# An antibody Fv against a Uma2 family endonuclease

The target, a Uma2 family endonuclease from Cyanophyceae: MVVEVVSTNWDDDYYTKQGKYEGIGIPEYWVVDYLGLGAKKFTGNPKQPTISIYQLIDGEYQVTQFRSSDRILSATFPELNLTAEQIFQAGGLPT

The starting Fv: VH: EVQLQESGPSLVKPSQTLSLTCSVTGDSVTSGSRSWIRKFPGNKLEYMGYIRSSGSTNYHPSLKSRISITRDTSKNQYYLQLNSVTTEDTATYYCASSGLTVWGAGTTVTVSS VL: DIVLTQSPATLSVTPGDSVSLSCRASQSIGGFLHWYQQKSHESPRLLIKYASILESGIPSRFSGSGSGTDFTLSINSVETEDFGMYFCQQAYTLISTFGGGTKLEIK

Modelled complex:
Amino acid sequence: MVVEVVSTNWDDDYYTKQGKYEGIGIPEYWVVDYLGLGAKKFTGNPKQPTISIYQLIDGEYQVTQFRSSDRILSATFPELNLTAEQIFQAGGLPT
Amino acid sequence: EVQLQESGPSLVKPSQTLSLTCSVTGDSVTSGSRSWIRKFPGNKLEYMGYIRSSGSTNYHPSLKSRISITRDTSKNQYYLQLNSVTTEDTATYYCASSGLTVWGAGTTVTVSS
Amino acid sequence: DIVLTQSPATLSVTPGDSVSLSCRASQSIGGFLHWYQQKSHESPRLLIKYASILESGIPSRFSGSGSGTDFTLSINSVETEDFGMYFCQQAYTLISTFGGGTKLEIK
Repeated sequence: MVVEVVSTNWDDDYYTKQGKYEGIGIPEYWVVDYLGLGAKKFTGNPKQPTISIYQLIDGEYQVTQFRSSDRILSATFPELNLTAEQIFQAGGLPT
Repeated sequence: EVQLQESGPSLVKPSQTLSLTCSVTGDSVTSGSRSWIRKFPGNKLEYMGYIRSSGSTNYHPSLKSRISITRDTSKNQYYLQLNSVTTEDTATYYCASSGLTVWGAGTTVTVSS
Repeated sequence: DIVLTQSPATLSVTPGDSVSLSCRASQSIGGFLHWYQQKSHESPRLLIKYASILESGIPSRFSGSGSGTDFTLSINSVETEDFGMYFCQQAYTLISTFGGGTKLEIK
């Protein structure tokens, strides 16, 4: 599993690194966009903090997005019982 | 609704090339990954490989030297080609898709002289 | 290669019994484990994805548990339609592998 935290170069996380990790077979890839910097198709309308989890399915990533009180669903950590906002709080994001 | 149907010969001679077609309906063949899986006598399943929406492929390491998966977007089909077959390639061949939630009916191929 | 070992190879039961089928991975695969049913003359059917998530349309008597290396498929009160082969699949690597299967048959 790989985790990337979004900065001002968010297109690298959502496009370049996603393609790289898909190609080498990383089974689960997280993009943590705690400031909602990505385009609206990644962070919603209106934009908000978002965790995008990419899972390899037949060699291609499929994405599920988690925001606010959404409970995180991870195949790597199936017992994980955290919401997206709890992960953002643990990273020091003001609530 | 996505549907998959295999077609091709039921009998192939040793050393020949096995060629199968999967016809895709209800979706474009380029909308996602398309897989080939086979089931041997004795109920052993083997994931043979896939072609991604991009057209790139990945194959089972034991088959890499003799397998090819291709597609034809205009016919909405994808193909399996397995070279230099032996009797050990006798199996039921399935095309599958959508995280293996969609399967064809399967086609049984016997490799025999 | 990640090897999946399914046990038992055959399980003979009477309708109404509750059963558990085992799948063990040769290395940790997290929760990247799926379960399939295959009846005679049919294609495989996905039952459980990611170790524990029931696929849409699958009866609630089916459930899955486990993570890492040890996984279980449970069938609460087996029905006559449940007899057939059961396979596990690891989805951790680019090319996945399947277990050898468990045959569920009528006693």

The site has two faces. VH addresses an acidic turn of the target, Asp58–Gly59–Glu60, largely through hydrogen bonds. VL covers a less charged surface that includes the target's Pro27, Gln55, Ala75 and Thr76.

Numbering runs sequentially along each chain rather than following an antibody scheme. Binder residues carry VH or VL, and unprefixed residues belong to the target. Each variant is made from the best design so far, called the incumbent. All structures and effects on binding are computed estimates, untested by experiment.

## The acidic turn and the CDR-L1 edge

Relative to the starting design, VH S35H with VL G30S makes the predicted interaction with the target much weaker. VH Ser35 originally grazes Asp58, and VL Gly30 grazes Ala75 and Thr76. Both changes add bulk, but the variant cannot be placed confidently on the target, and such light contacts do not explain why.

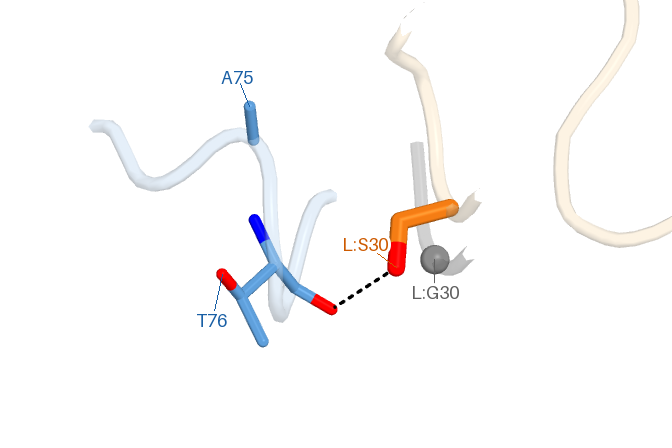
VL G30S beside target Ala75 and Thr76, with the old side chain gray, the new one orange and target residues blue. Here and below, any dashes link polar atoms that lie close in one sampled model; the text counts only contacts that most of the models share.

Introduced into the binder, VH S33T with VL Y50I/L94M is a major setback for predicted binding. In the incumbent, VH Ser33 hydrogen-bonds to Glu60 and the Asp58 backbone, VL Tyr50 packs against Gln55 and Ala75, and VL Leu94 rests on Gly25. No reliable pose remains. Threonine keeps the hydroxyl, so its extra methyl may crowd the turn, although losing the tyrosine ring could matter as much.

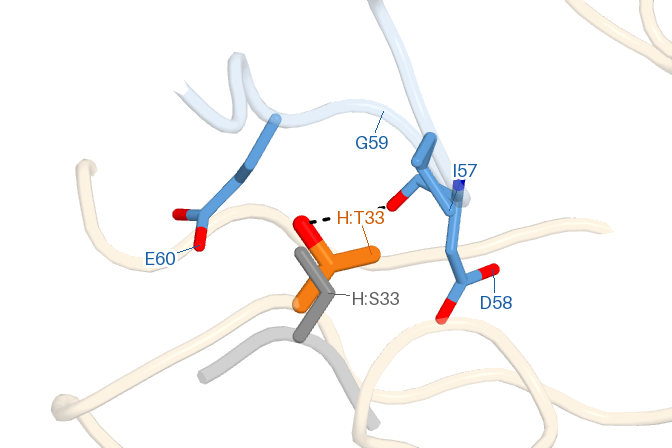
VH S33T beside target Ile57, Asp58, Gly59 and Glu60.

If the binder takes on VH G32Y with VL F32L, its engagement with the target will likely be impaired. VH Tyr32 reaches Gln62, where glycine only brushed Glu60. VL Leu32, however, keeps only Pro27 of the surface that phenylalanine covered, giving up Ala75 and Thr76. VL Leu94 picks up Ile24, but the VL Gly31–Ala75 backbone hydrogen bond disappears, as does a bond from VH Ser33 to Glu60. The broad ring plausibly helps seat CDR-L1.

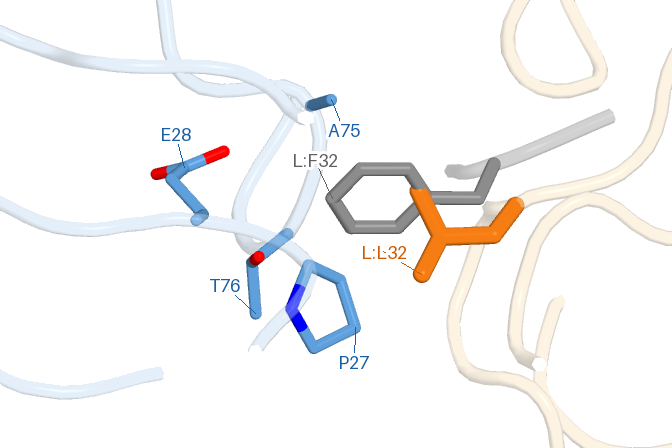
VL F32L with target Pro27, Glu28, Ala75 and Thr76.

Compared with the incumbent, VL G30L/Y92I leaves the predicted interaction about as strong. VL Leu30 packs on Thr76, while VL Ile92 only skims Pro27, against which the tyrosine packed. VL Ser67 gains packing on Pro78 and a hydrogen bond to Glu79, but VL Phe32 leaves Thr76 and VL Leu94 leaves Gly25. Gains and losses appear to cancel, and the incumbent stays.

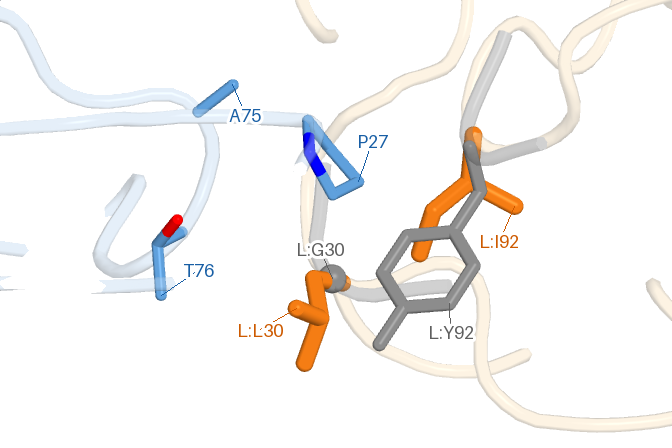
VL G30L/Y92I near target Pro27, Ala75 and Thr76.

In this binder, VH S33A/S53H with VL Y50L is predicted to set binding back severely. Both serines hydrogen-bond to Glu60 in the incumbent, and small hydroxyl groups suit close approach to a carboxylate. Alanine has no hydroxyl, histidine is much larger, and leucine lacks the flat face that VL Tyr50 offers Gln55 and Ala75. Any of these could account for the lack of a dependable pose.

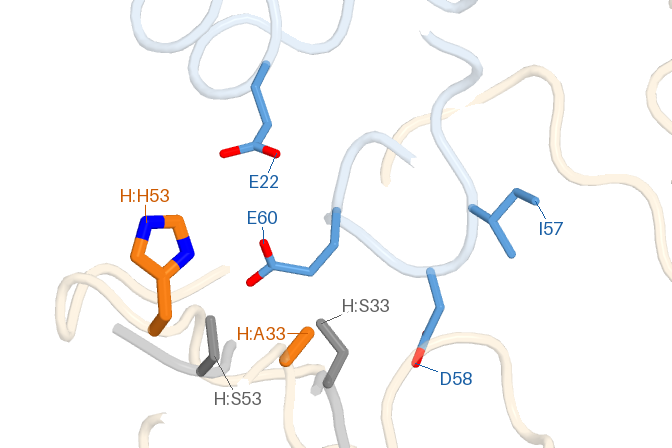
VH S33A/S53H with target Glu22, Ile57, Asp58 and Glu60.

With VH G32H and VL A91S/T93G, engagement will likely be preserved. VH His32 brushes Glu60 just as glycine did, and neither VL position touches the target steadily before or after. VH Ser33 trades a hydrogen bond to Glu60 for packing against it. These positions seem peripheral, and the changes are not kept.

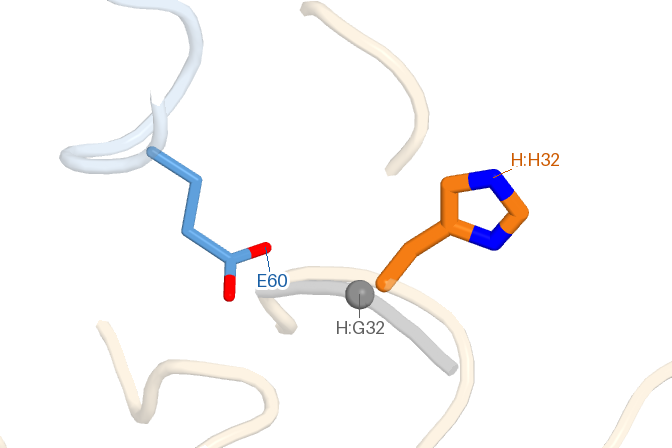
VH G32H next to target Glu60.

## The Tyr50 pair and CDR-L3

Relative to the incumbent, VH Y50K with VL L94I makes the modeled interaction far weaker. VH Tyr50 lies against Asp58 and Gly59, where the absence of a glycine side chain lets a ring approach the backbone. Lysine complements the turn's charge but cannot supply that flat surface. VL Ile94 also reshapes the side chain facing Gly25, and with the pose uncertain, the two effects cannot be separated.

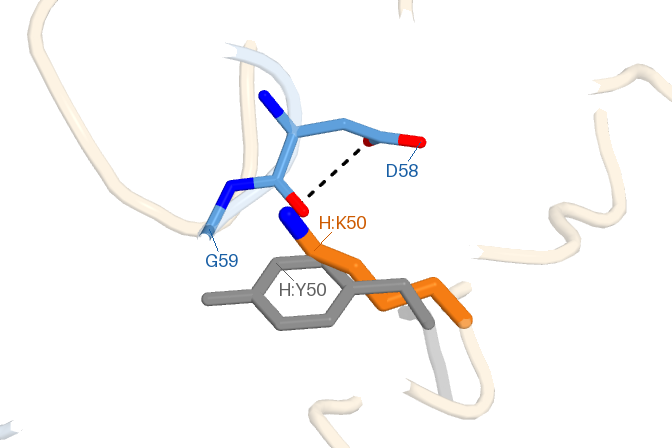
VH Y50K beside target Asp58 and Gly59.

Introduced together, VH Y50G and VL G31S/Y50I are a large setback for computed binding. The variant strips a ring from each face of the interface, one over Asp58 and Gly59, the other over Gln55 and Ala75. It also adds a side chain at VL Gly31, whose backbone bonds to that of Ala75. No convincing complex emerges.

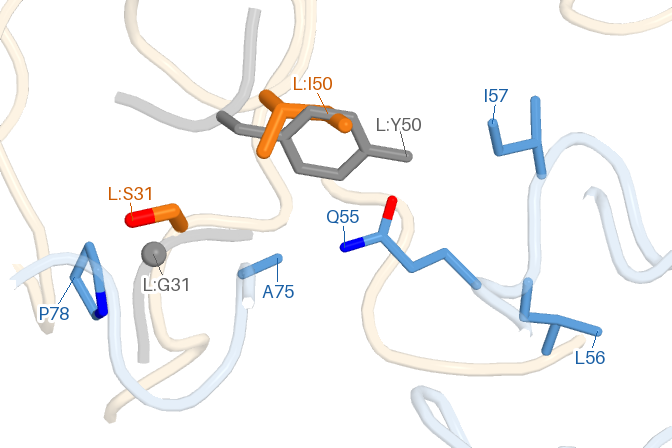
VL G31S/Y50I with target Gln55, Leu56, Ile57, Ala75 and Pro78.

If the binder takes on VL G30A/L94F, its engagement will likely be badly impaired, with no well-defined pose. Alanine adds only a methyl near Ala75 and Thr76, where leucine was accommodated. Suspicion therefore leans toward VL Phe94, whose rigid ring may not fit where leucine meets Gly25.

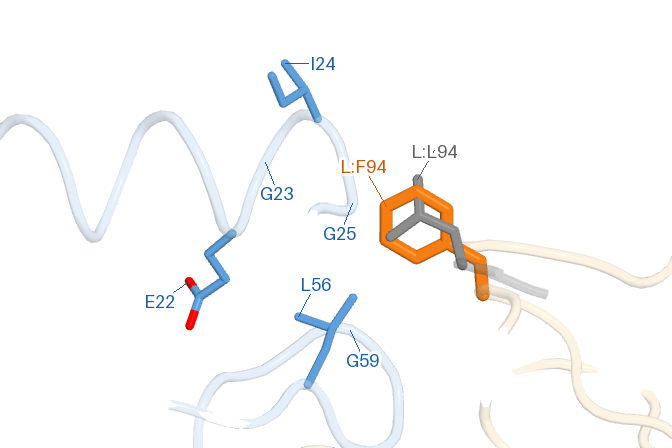
VL L94F near target Glu22 through Gly25, Leu56 and Gly59.

Against the incumbent, VL G30I/L94V makes the predicted interaction much weaker, and the binder's placement is again unresolved. Both new side chains branch at the β-carbon, which restricts backbone conformation. That could disturb CDR-L1 beside Ala75 and Thr76 or CDR-L3 beside Gly25, though the contacts do not establish it.

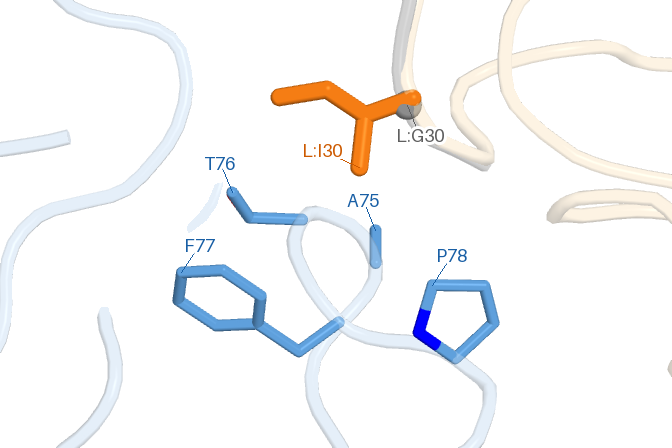
VL G30I, laid onto the incumbent's pose, with target Ala75, Thr76, Phe77 and Pro78.

## Backbone contacts and their neighbors

Brought into the binder, VH R52Y/G99W with VL G31D is a severe setback for predicted binding. VH Arg52 normally hydrogen-bonds to the Gly59 backbone and packs on Glu60, and tyrosine removes its complementary charge. VH Gly99 and VL Gly31 bond through their backbones to Asp58 and Ala75, a close approach that may leave little room for side chains. The variant has no trustworthy pose.

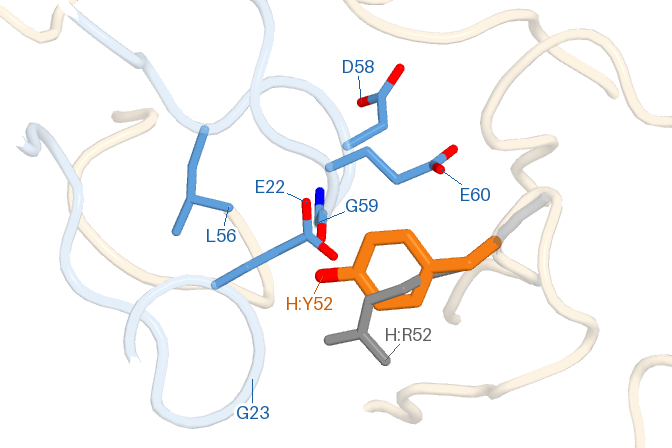
VH R52Y, laid onto the incumbent's pose, with target Glu22, Gly23, Leu56, Asp58, Gly59 and Glu60.

If the binder acquires VH G32L/S35L with VL Y92D, its engagement will likely be unchanged. VH Leu32 still only brushes Glu60, but VH Leu35 now packs on Asp58, so bulk alone does not explain the earlier histidine result. VH Ser98 gains hydrogen bonds to Asp58 and the Ile57 backbone. These gains may offset the packing on Pro27 that VL Asp92 largely gives up. The incumbent is retained.

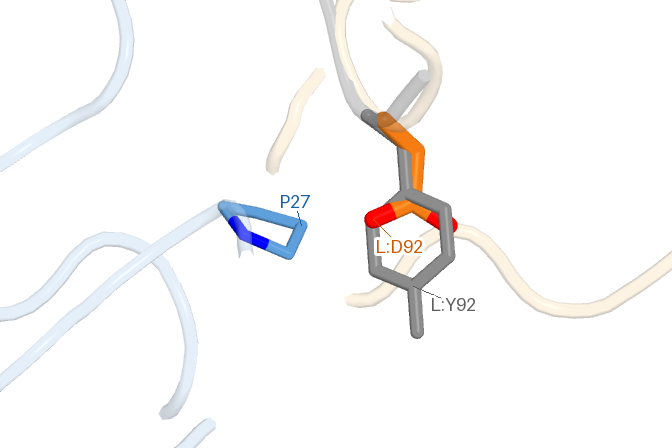
VL Y92D beside target Pro27.

Relative to the incumbent, VH G99V with VL F32Y makes the computed interaction far weaker. Valine puts a branched side chain where the VH Gly99 backbone meets Asp58. Tyrosine keeps the ring that covers Pro27, Ala75 and Thr76 but adds a hydroxyl, which needs both room and a partner. Either could explain why the model settles on no clear complex.

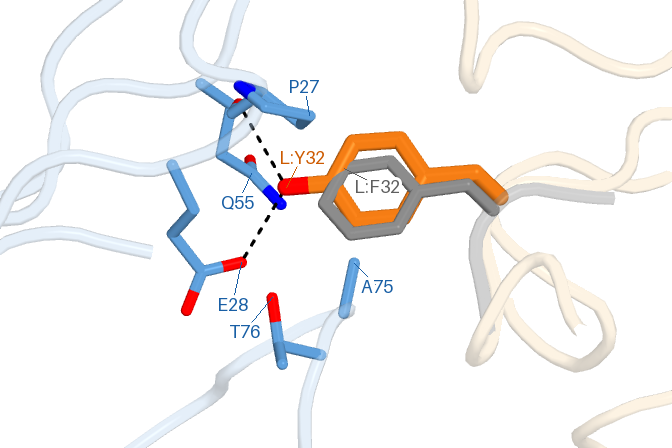
VL F32Y with target Pro27, Glu28, Gln55, Ala75 and Thr76.

Introduced into this binder, VL G30I/Y50M/Y92N is expected to be a major setback for binding, leaving its orientation undetermined. The Pro27 contact of VL Tyr92 has already proved replaceable. The likelier causes are isoleucine beside Thr76 and the loss of the ring over Gln55 and Ala75, which flexible methionine may imitate poorly.

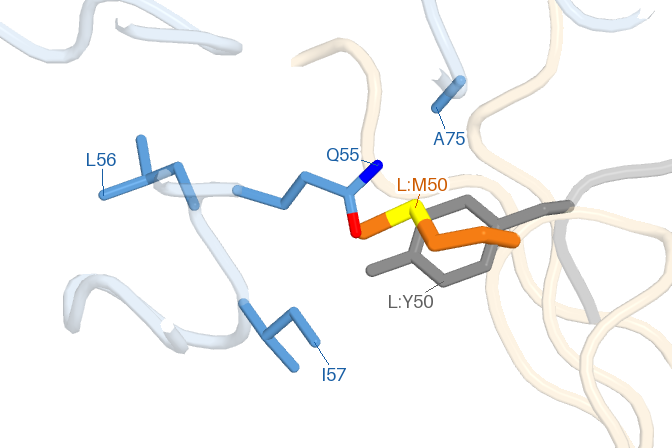
VL Y50M with target Gln55, Leu56, Ile57 and Ala75.

With VH G32L/S33I, engagement will likely be greatly impaired, and no credible pose is found. VH Leu32 was tolerated in an earlier variant, which points to VH Ile33. It replaces a small hydrogen-bonding side chain with a bulky hydrocarbon directly beside Asp58 and Glu60.

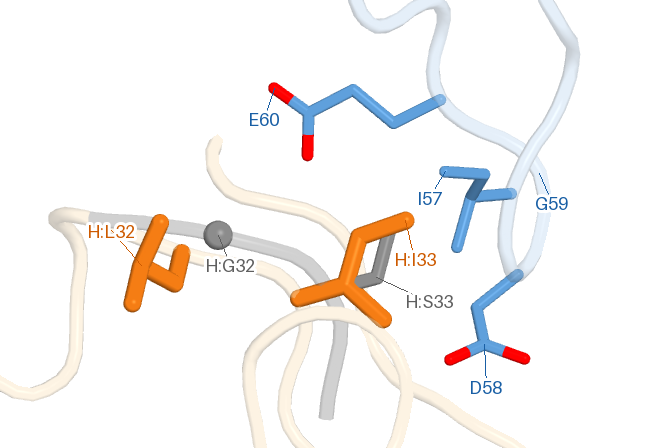
VH G32L/S33I beside target Ile57, Asp58, Gly59 and Glu60.

## The CDR3 and CDR2 loops

Compared with the incumbent, VL Y92I/L94G makes the predicted interaction neither stronger nor weaker. VL Ile92 takes over the packing on Pro27, VL Gly94 loses touch with Gly25, and VL Ser67 gains Pro78. The leucine contact thus seems dispensable. If VL position 94 contributed to earlier setbacks, an ill-fitting replacement is a likelier reason than lost packing. The changes are not kept.

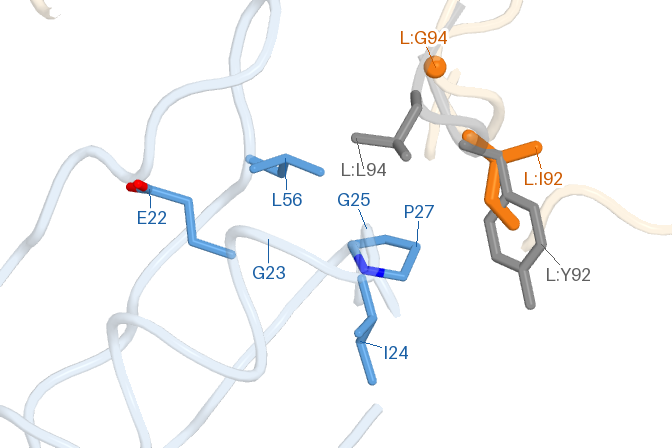
VL Y92I/L94G with target Glu22 through Gly25, Pro27 and Leu56.

Introduced into the binder, VH R52K with VL G30F/S52M is an improvement for predicted binding. VH Lys52 gives up arginine's hydrogen bond to Gly59 but packs on Gly59 and Glu60 and keeps the positive charge. VL Phe30 packs on Thr76, which glycine only grazed. VL Met52 reaches Pro78 and Glu79, where serine had no steady contact. The wider nonpolar coverage plausibly outweighs the loss of the VH Gly99–Asp58 bond, though no single change can be credited. This variant becomes the incumbent.

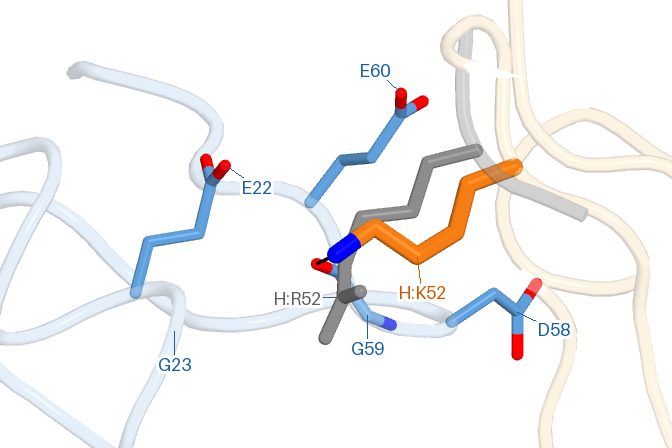
VH R52K with target Glu22, Gly23, Asp58, Gly59 and Glu60.

If the new incumbent takes on VH S98N/L100G, its engagement will likely be enhanced. VH Asn98 lightly touches Ile57 and Asp58, where serine had no steady contact, and VH Gly100 gives up leucine's marginal contact with Asp58. The larger differences lie nearby. VH Gly99 regains its backbone bond to Asp58, and the VH Ser54 backbone bonds to Glu60. VH Ser33 exchanges its bonds to Glu60 and the Asp58 backbone for one to the Asp58 side chain. A more flexible CDR-H3 may let the turn settle differently. Both changes are carried forward.

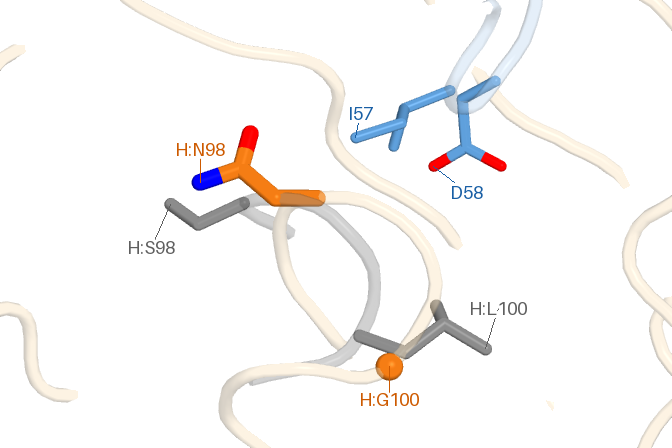
VH S98N/L100G beside target Ile57 and Asp58.

## The assembled interface

The best design combines VH R52K/S98N/L100G with VL G30F/S52M. It is predicted to bind far better than the starting Fv, although confidence in the modeled interface is only moderate.

Its sequence: VH: EVQLQESGPSLVKPSQTLSLTCSVTGDSVTSGSRSWIRKFPGNKLEYMGYIKSSGSTNYHPSLKSRISITRDTSKNQYYLQLNSVTTEDTATYYCASNGGTVWGAGTTVTVSS VL: DIVLTQSPATLSVTPGDSVSLSCRASQSIFGFLHWYQQKSHESPRLLIKYAMILESGIPSRFSGSGSGTDFTLSINSVETEDFGMYFCQQAYTLISTFGGGTKLEIK

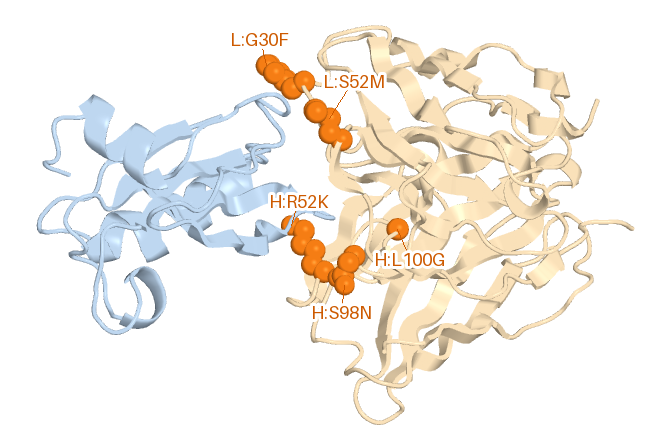
The whole final complex, with the target pale blue, the binder pale orange and side chains that differ from the start as orange spheres.

At the acidic turn, the predictions favor compact hydrogen-bond donors. VH Ser33, VH Tyr47 and the VH Gly99 backbone serve Asp58, while VH Ser53 and the VH Ser54 backbone serve Glu60. They are flanked by a ring at VH position 50 and a positive side chain at VH position 52.

On the other face, they favor broad nonpolar packing: VL Phe32 on Pro27 and Ala75, VL Tyr50 on Gln55 and Ala75, VL Phe30 on Thr76, VL Ile53 on Leu73, and VL Met52 on Pro78 and Glu79. Glycine at VL position 31 supplies the backbone bond to Ala75. VH position 32 and VL positions 91 to 93 appear more permissive.

The predictions argue against replacing VH Ser33, either Tyr50 or VL Phe32, and against adding side chains at VH Gly99 or VL Gly31. Isoleucine at VL position 30 and other large hydrophobic residues in place of VL Leu94 also warrant caution. Each was altered only alongside other positions, so these warnings remain inferences.